A tryptophan in a loop, flanked by a lysine and a proline, was the most distinctive residue of this site on a TIL domain-containing protein from Panagrolaimus. The binder was a nanobody, numbered sequentially rather than by an antibody scheme. All structures and outcomes described here were computed, not measured.

Target sequence: MKQLYIATVFLMLVFAAFSDAKCPSNEHLVTRLCCNKSCEVANLPKNKRCKWPCAKVAPQCHCNRTFFRHKNGNCVPKAQC

Starting nanobody: QVQLQESGGGLVQAGGSLRLSCAASGRTSSIFRIGWFRKAPGKEREFVAAITGSDGTIYYADSVKGRFAFSRDNAKNTVYLQMNSLKPEDTAVYYCVANVVVRIREGSYSFYDYWGQGTQVTVSS

Modelled complex:
């Protein structure tokens, strides 16, 4: 049973299953996730940034253009990373 | 806190086959998607194949469709890449990569890539 649940969670929408009604400031709702925009990747040169194919997700908040997700949970400008 | 252990690389003649394995451990419940990237000399890293957790869809790069097959063993937290009809152009270091989701705070998520050490695949003509 736990092995089946691990496999299910491995495939499941653990962090994408719950819909949010509204997004915080500097964020917008998306239903496709291509690449994340954390501060960790904000300084990477363009050719080394994310190359994951886009995937369907349950509606979730994603940082607006030019904003990056800080460790504190806020989407901030690159300079504040 | 995800660890990835790759195996199965090696030297093979063109037209041959290899099977790569990647065993995931640690906080595997945080893996949103897991798959394979490769880096050949003189080229940028490129996506090869992956499975997403949202709907279990398996994705392939166009260059490997029909030749490579992605699979998983859920009981072992392991994914595989069966590589058939290998060409010299497939020569690369193959990396297992997990895209891990972290909840920073309520309503806010971030995604990080964890990379294995890589396994060399060499296809001789």
């Amino acid at each position: 049973m736990k092995q089946l649940y691990i496999a299910t969670v491995f495939l499941m929408l653990v962090f994408a299953a719950f819909s949010d009604a509204k997004c915080p400031s500097n964020e917008h709702l998306v239903t496709r996730l291509c690449c994340n925009k954390s501060c960790e990747v904000a300084n990477l040169p363009k050719n080394k940034r994310c190359k994951w194919p886009c995937a369907k997700v349950a509606p979730q908040c994603h940082c607006n253009r030019t904003f990056f997700r800080h460790k504190n949970g806020n989407c901030v400008p690159k300079a504040q990373c | 806190q995800v660890q990835l252990q790759e195996s199965g690389g090696g030297l093979v003649q063109a037209g041959g086959s290899l099977r790569l394995s990647c065993a995931a451990s640690g906080r595997t419940s945080s893996i949103f998607r897991i798959g394979w990237f490769r880096k050949a000399p003189g080229k940028e890293r490129e996506f090869v194949a992956a499975i997403t957790g949202s709907d279990g869809t398996i994705y392939y790069a166009d260059s490997v469709k029909g030749r490579f097959a992605f699979s998983r063993d859920n009981a072992k937290n392991t994914v595989y890449l069966q590589m058939n009809s290998l060409k010299p152009e497939d020569t690369a270091v193959y990396y297992c990569v997990a895209n891990v989701v972290v909840r920073i705070r309520e309503g806010s998520y971030s995604f990080y890539d964890y990379w294995g050490q890589g396994t060399q695949v060499t296809v001789s003509s």

At the start, the binder's Arg33, Phe37, Ala50, Val97, Asn99 and Asp113 surrounded that tryptophan, target Trp52. The binder's long CDR3 loop reached across to target Asn36, Glu40 and Arg69.

## Candidate 1: Ala50 and Tyr109

Together, p.Ala50Val in CDR2 and p.Tyr109Asp in CDR3 decreased the binder's predicted affinity. Ala50 had rested against target Trp52, while Tyr109 only grazed target Phe15 and Arg69. The candidate could not be placed reliably on the target. A branched valine may have crowded the tryptophan, but the aspartate could also have been responsible.

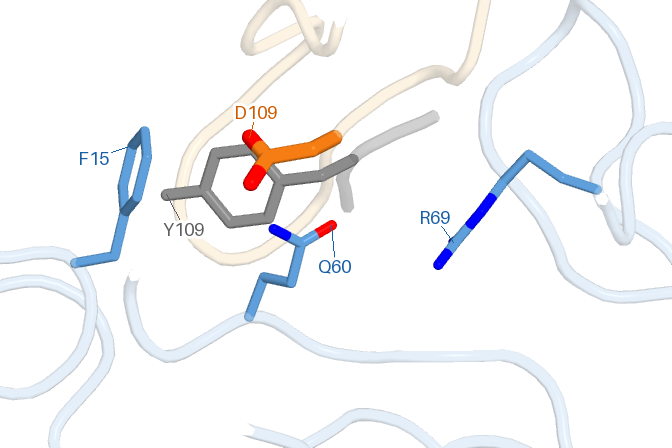
The p.Tyr109Asp replacement near target Phe15, Gln60 and Arg69, with the old side chain gray, the new one orange and target residues blue. Here and below, any dashes link polar atoms that lie close in one sampled model; the text follows the consensus of the predictions, so the two can differ.

## Candidate 2: Arg33 and Asp113

Swapping in p.Arg33Gln and p.Asp113Phe left a much weaker predicted binder. Arg33, in CDR1, had lain against target Trp52 and hydrogen-bonded to the backbone of target Cys34 and Pro53. Asp113, in CDR3, had hydrogen-bonded to the same tryptophan. No dependable complex emerged, perhaps because glutamine is shorter than arginine and a phenylalanine side chain offers no conventional hydrogen bond.

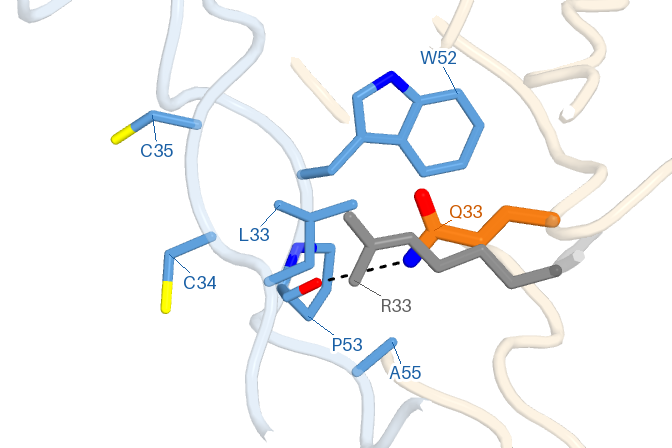
The p.Arg33Gln replacement near target Cys34, Trp52 and Pro53.

## Candidate 3: Ser29 and Arg33

Given p.Ser29Leu and p.Arg33Val, both in CDR1, predicted binding dropped sharply. Ser29 had merely brushed target Val9, so the loss of arginine was the likelier cause: valine has neither its reach nor its hydrogen-bond donors. The binding geometry was again unresolved.

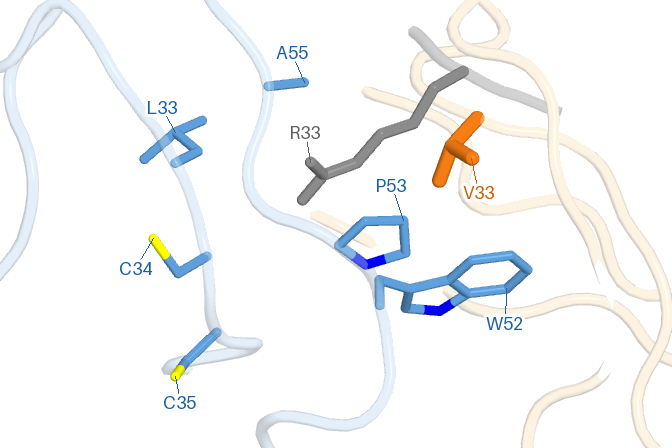
The p.Arg33Val replacement near target Cys34, Trp52 and Pro53.

## Candidate 4: Gly53 and Ser110

The pair p.Gly53Ser in CDR2 and p.Ser110Asn in CDR3 increased predicted affinity. Both original residues had been marginal to the interface. Ser53 found no lasting partner, whereas Asn110 settled against target Arg69.

The binder also shifted. Its Glu44 and Asp113 formed salt bridges with target Lys48 and Lys51, respectively, and its Trp115 met Lys51. The gain may have reflected this repositioning and could not be assigned to either replacement. Both were carried forward.

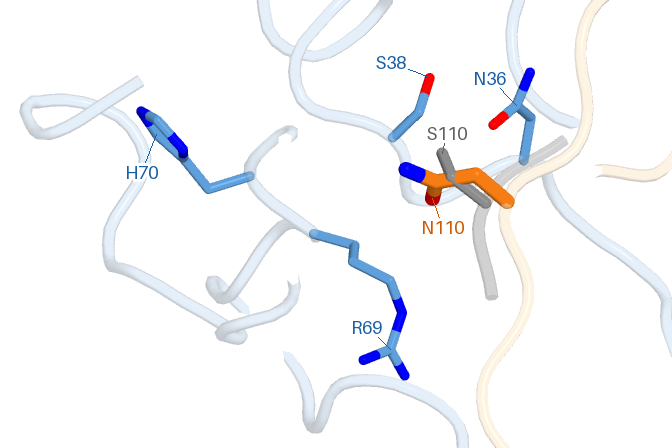
The p.Ser110Asn replacement near target Asn36, Ser38 and Arg69.

## Candidate 5: Val97 and Gly107

Introducing p.Val97Thr and p.Gly107Pro into CDR3 weakened the modelled binding relative to the best design so far. Thr97 still touched target Trp52, and Pro107 kept the backbone hydrogen bond to target Cys61 while adding nonpolar contact. Despite new bonds elsewhere, binder Phe111 lost its backbone bond to target Asn36, and binder Tyr112 left target Glu40. A hydroxyl beside the tryptophan or a stiffened loop could have explained the decline.

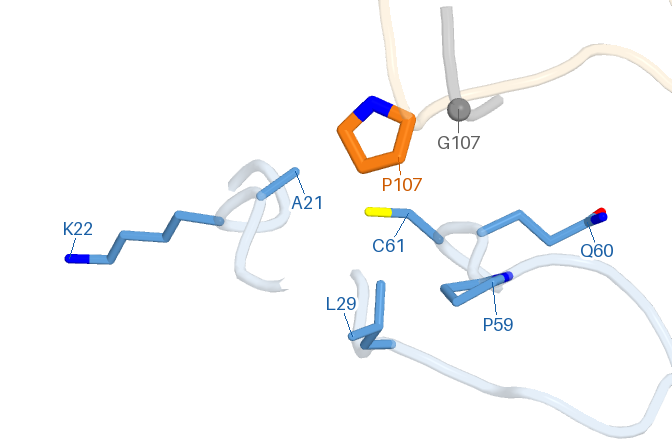
The p.Gly107Pro replacement near target Pro59, Gln60 and Cys61.

## Candidate 6: Arg33 and Tyr112

With p.Arg33Lys and p.Tyr112Trp, predicted binding fell. Like arginine, Lys33 lay against target Trp52 and bonded to the backbone of target Pro53, and it also reached target Cys34. Trp112 kept the CDR3 tyrosine's contact with target Glu40. The cost may have arisen elsewhere, since binder Asp113 and Trp115 both disengaged from target Lys51.

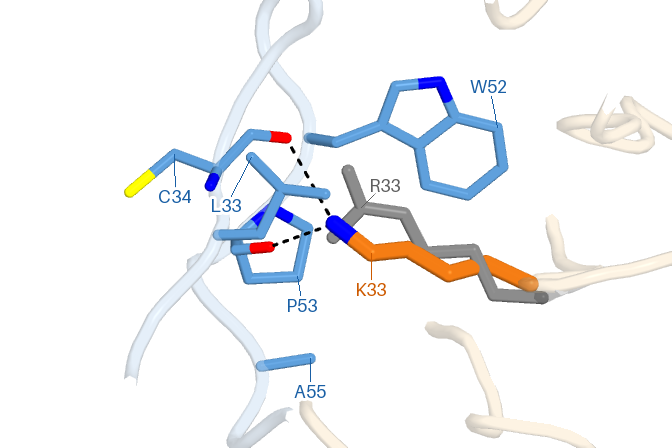
The p.Arg33Lys replacement near target Cys34, Trp52 and Pro53, with the old binder laid onto the new pose.

## Candidate 7: Asn99 and Gly107

Within CDR3, p.Asn99Leu and p.Gly107Tyr raised predicted affinity. Leucine took over asparagine's contact with target Trp52, plausibly giving the indole ring a better, nonpolar neighbour. Tyr107 preserved the backbone bond to target Cys61. Binder Arg105 gained a salt bridge with target Glu27 and binder Asn110 reached target Ser38, although binder Asp113 lay less closely against Trp52. Both replacements were retained, their separate contributions unknown.

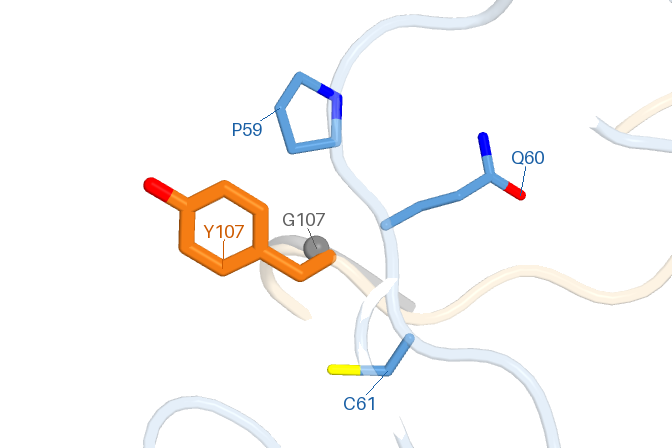
The p.Gly107Tyr replacement near target Pro59, Gln60 and Cys61.

## Candidate 8: Leu99 and Phe111

Swapping in p.Leu99Tyr and p.Phe111His gave a weaker predicted binder than Candidate 7. Tyr99 touched target Leu33 as well as Trp52. His111, in CDR3, stayed against Leu33 and bonded to target Gln60, but lacked the phenylalanine's backbone bonds to target Asn36 and Ser38. Binder Asn110 and Tyr112 also lost their contacts, suggesting that this stretch of loop had loosened.

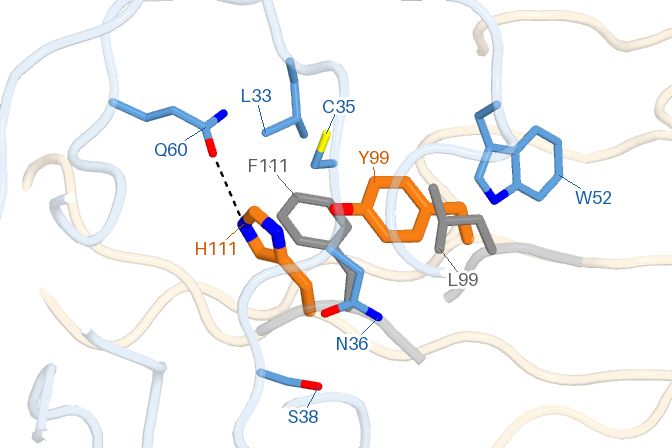
The p.Phe111His and p.Leu99Tyr replacements near target Leu33, Asn36, Ser38, Trp52 and Gln60.

## Candidate 9: Phe32 and Phe111

Given p.Phe32Tyr in CDR1 and p.Phe111Lys, predicted binding dropped steeply. Both phenylalanines had leaned on target Leu33, and Phe32 also covered target Ala55 and Val57. No trustworthy arrangement was found for the candidate. A hydroxyl and a charge were probably poor additions to this hydrophobic patch.

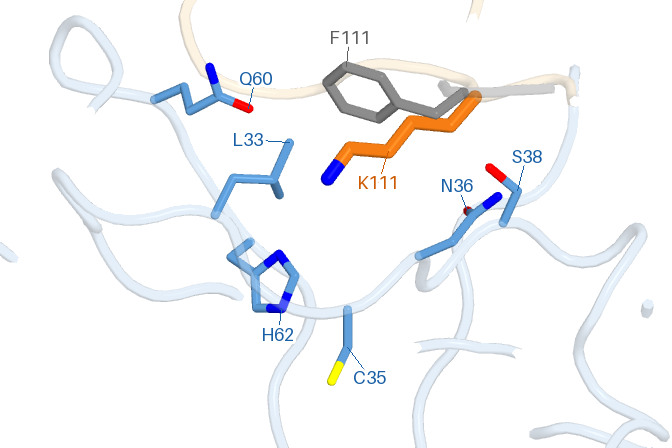
The p.Phe111Lys replacement near target Leu33, Asn36 and Ser38, with the variant laid onto the earlier design's pose.

## Candidate 10: Leu99 and Tyr109

The combination of p.Leu99Met and p.Tyr109Trp lowered predicted affinity. Met99 still met target Trp52, and Trp109 still met target Gln60, but the backbone bond from position 109 to target Arg69 disappeared. That loss, or methionine's greater flexibility, may have mattered.

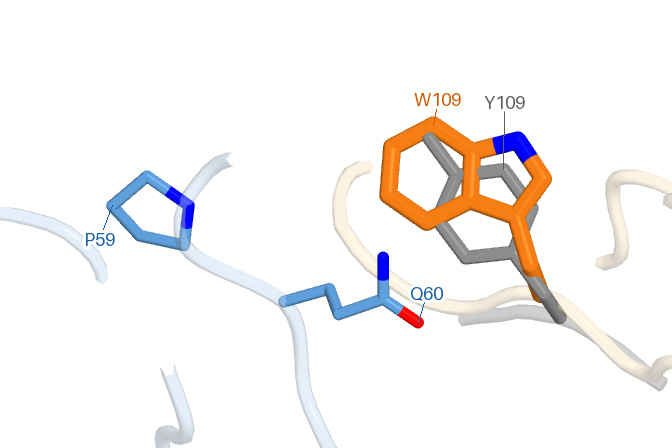
The p.Tyr109Trp replacement near target Pro59 and Gln60.

## Candidate 11: Asn110

On its own, p.Asn110Tyr left an about equally good binder in the prediction. The larger ring kept target Ser38 and Arg69, extended to Glu40, His70 and Lys71, and bonded to the Glu40 backbone. Meanwhile, binder Arg105 lost its salt bridge with target Glu27, and binder Tyr109 its bond to Arg69. Gains and losses apparently cancelled, and asparagine was kept.

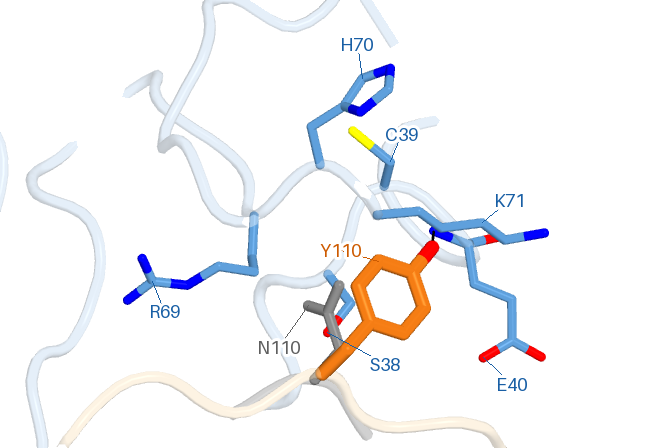
The p.Asn110Tyr replacement near target Ser38, Glu40, Arg69, His70 and Lys71.

## Candidate 12: Ile104

Given p.Ile104Val in CDR3, predicted binding rose. Valine, one methylene group smaller, touched target Arg69 and Gly73 just as isoleucine had. The neighbouring binder Arg105 gained a hydrogen bond to target Asn74, so the smaller side chain may have let the loop seat better. This candidate became the best design so far.

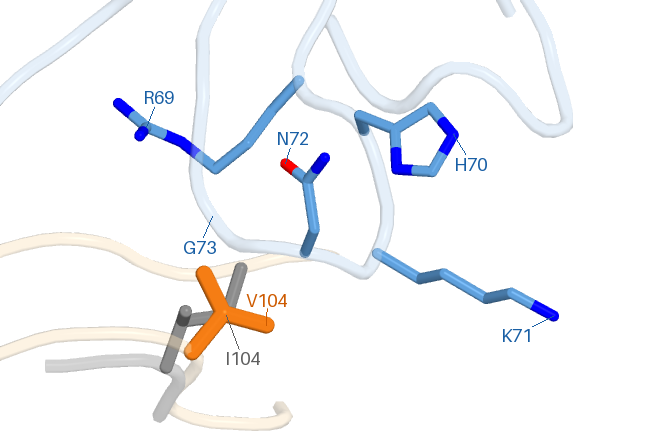
The p.Ile104Val replacement near target Arg69 and Gly73.

## Candidate 13: Tyr59 and Tyr109

Together, p.Tyr59Leu in CDR2 and p.Tyr109Gln greatly decreased predicted affinity. Leu59 remained against target Pro53. Gln109 exchanged the ring's contact with target Gln60 for a hydrogen bond, and its backbone bonded to target Arg69. However, binder Phe32 left target Leu33, and binder Arg105 drew away from target Gly73. The new bonds apparently did not make up for the lost aromatic surfaces.

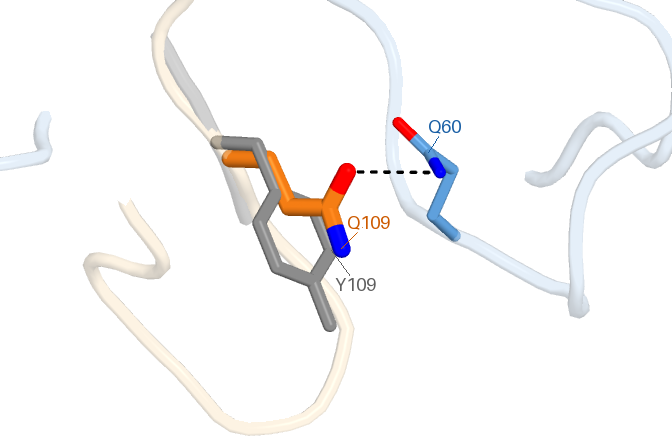
The p.Tyr109Gln replacement beside target Gln60.

## Candidate 14: Ser108

Swapping in p.Ser108Pro, in CDR3, left a weaker predicted binder. Serine had nestled against target Arg69 and hydrogen-bonded to it, whereas proline only skimmed the surface. Some contacts formed elsewhere, but binder Arg105, Tyr107 and Tyr109 lost their links to target Asn74, Cys61 and Gln60, respectively. Proline's constrained backbone probably distorted the loop.

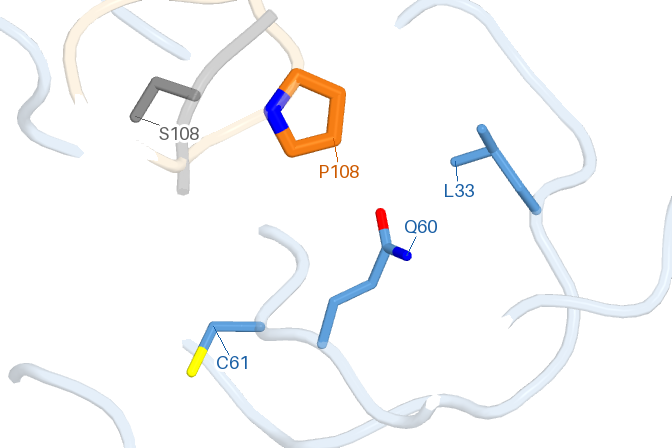
The p.Ser108Pro replacement near target Leu33, Gln60 and Cys61, with the old binder laid onto the new pose.

## Candidate 15: Arg33 and Tyr107

With p.Arg33Glu and p.Tyr107Phe, predicted binding fell sharply, and the complex could not be modelled with confidence. Tyr107 had bonded to target Cys61 through its backbone, which phenylalanine could also supply. Suspicion therefore fell on glutamate, which cannot donate arginine's hydrogen bond to the carbonyl of target Pro53.

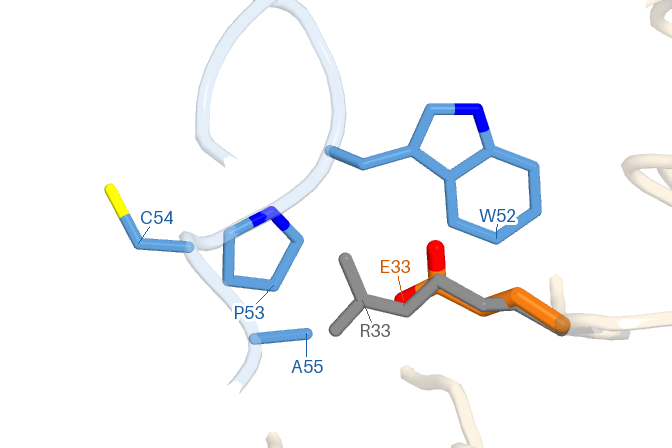
The p.Arg33Glu replacement near target Trp52 and Pro53, with the variant laid onto the earlier design's pose.

## Candidate 16: Ser108 and Tyr112

Within CDR3, p.Ser108Glu and p.Tyr112Lys markedly reduced predicted affinity. Glu108 turned serine's hydrogen bond with target Arg69 into a salt bridge. Lys112, however, made no persistent contact, even though the tyrosine had rested on the acidic target Glu40, and binder Phe32 lost target Leu33. Complementary charges were evidently not enough to replace the original fit.

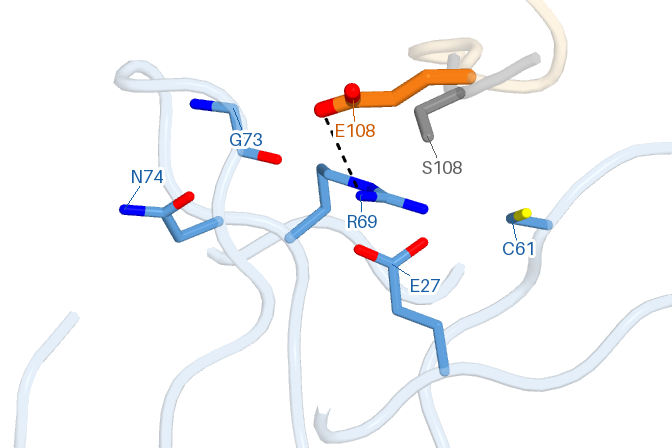
The p.Ser108Glu replacement near target Glu27, Cys61 and Arg69.

## The resulting design

Candidate 12 was the best overall, carrying p.Gly53Ser, p.Asn99Leu, p.Ile104Val, p.Gly107Tyr and p.Ser110Asn. Its interface was modelled with confidence, and its predicted binding was far better than that of the starting nanobody.

Final sequence: QVQLQESGGGLVQAGGSLRLSCAASGRTSSIFRIGWFRKAPGKEREFVAAITSSDGTIYYADSVKGRFAFSRDNAKNTVYLQMNSLKPEDTAVYYCVALVVVRVREYSYNFYDYWGQGTQVTVSS

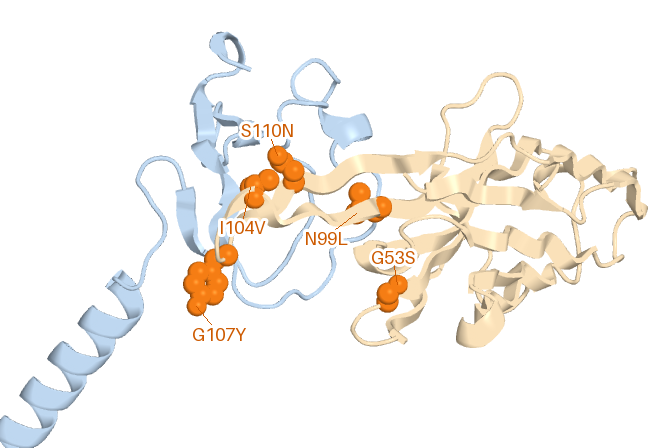
The final complex, with the target pale blue, the binder pale orange and the side chains that differ from the start as orange spheres.

The predictions favored enclosing target Trp52 with nonpolar binder side chains: Phe37, Ala50, Val97 and Leu99. Alongside them, binder Arg33 bonded to the backbone of target Pro53, and binder Asp113 linked target Trp52 and Lys51. Aromatic binder residues covered the nearby surface, with Phe32 and Phe111 at target Leu33, and Phe47 and Tyr59 at target Pro53.

Along CDR3, the predictions favored a compact valine at 104 and serine at 108 beside target Arg69, a backbone bond from 107 to target Cys61, and tyrosines at 109 and 112 against target Gln60 and Glu40. Position 110 accepted asparagine or tyrosine.

They disfavored proline at binder position 108 and, with less certainty because these replacements came in pairs, removing Arg33, adding polarity at 32 or 111, and trading contacting rings for charges. An added contact was a poor guide to predicted affinity whenever existing ones were lost with it.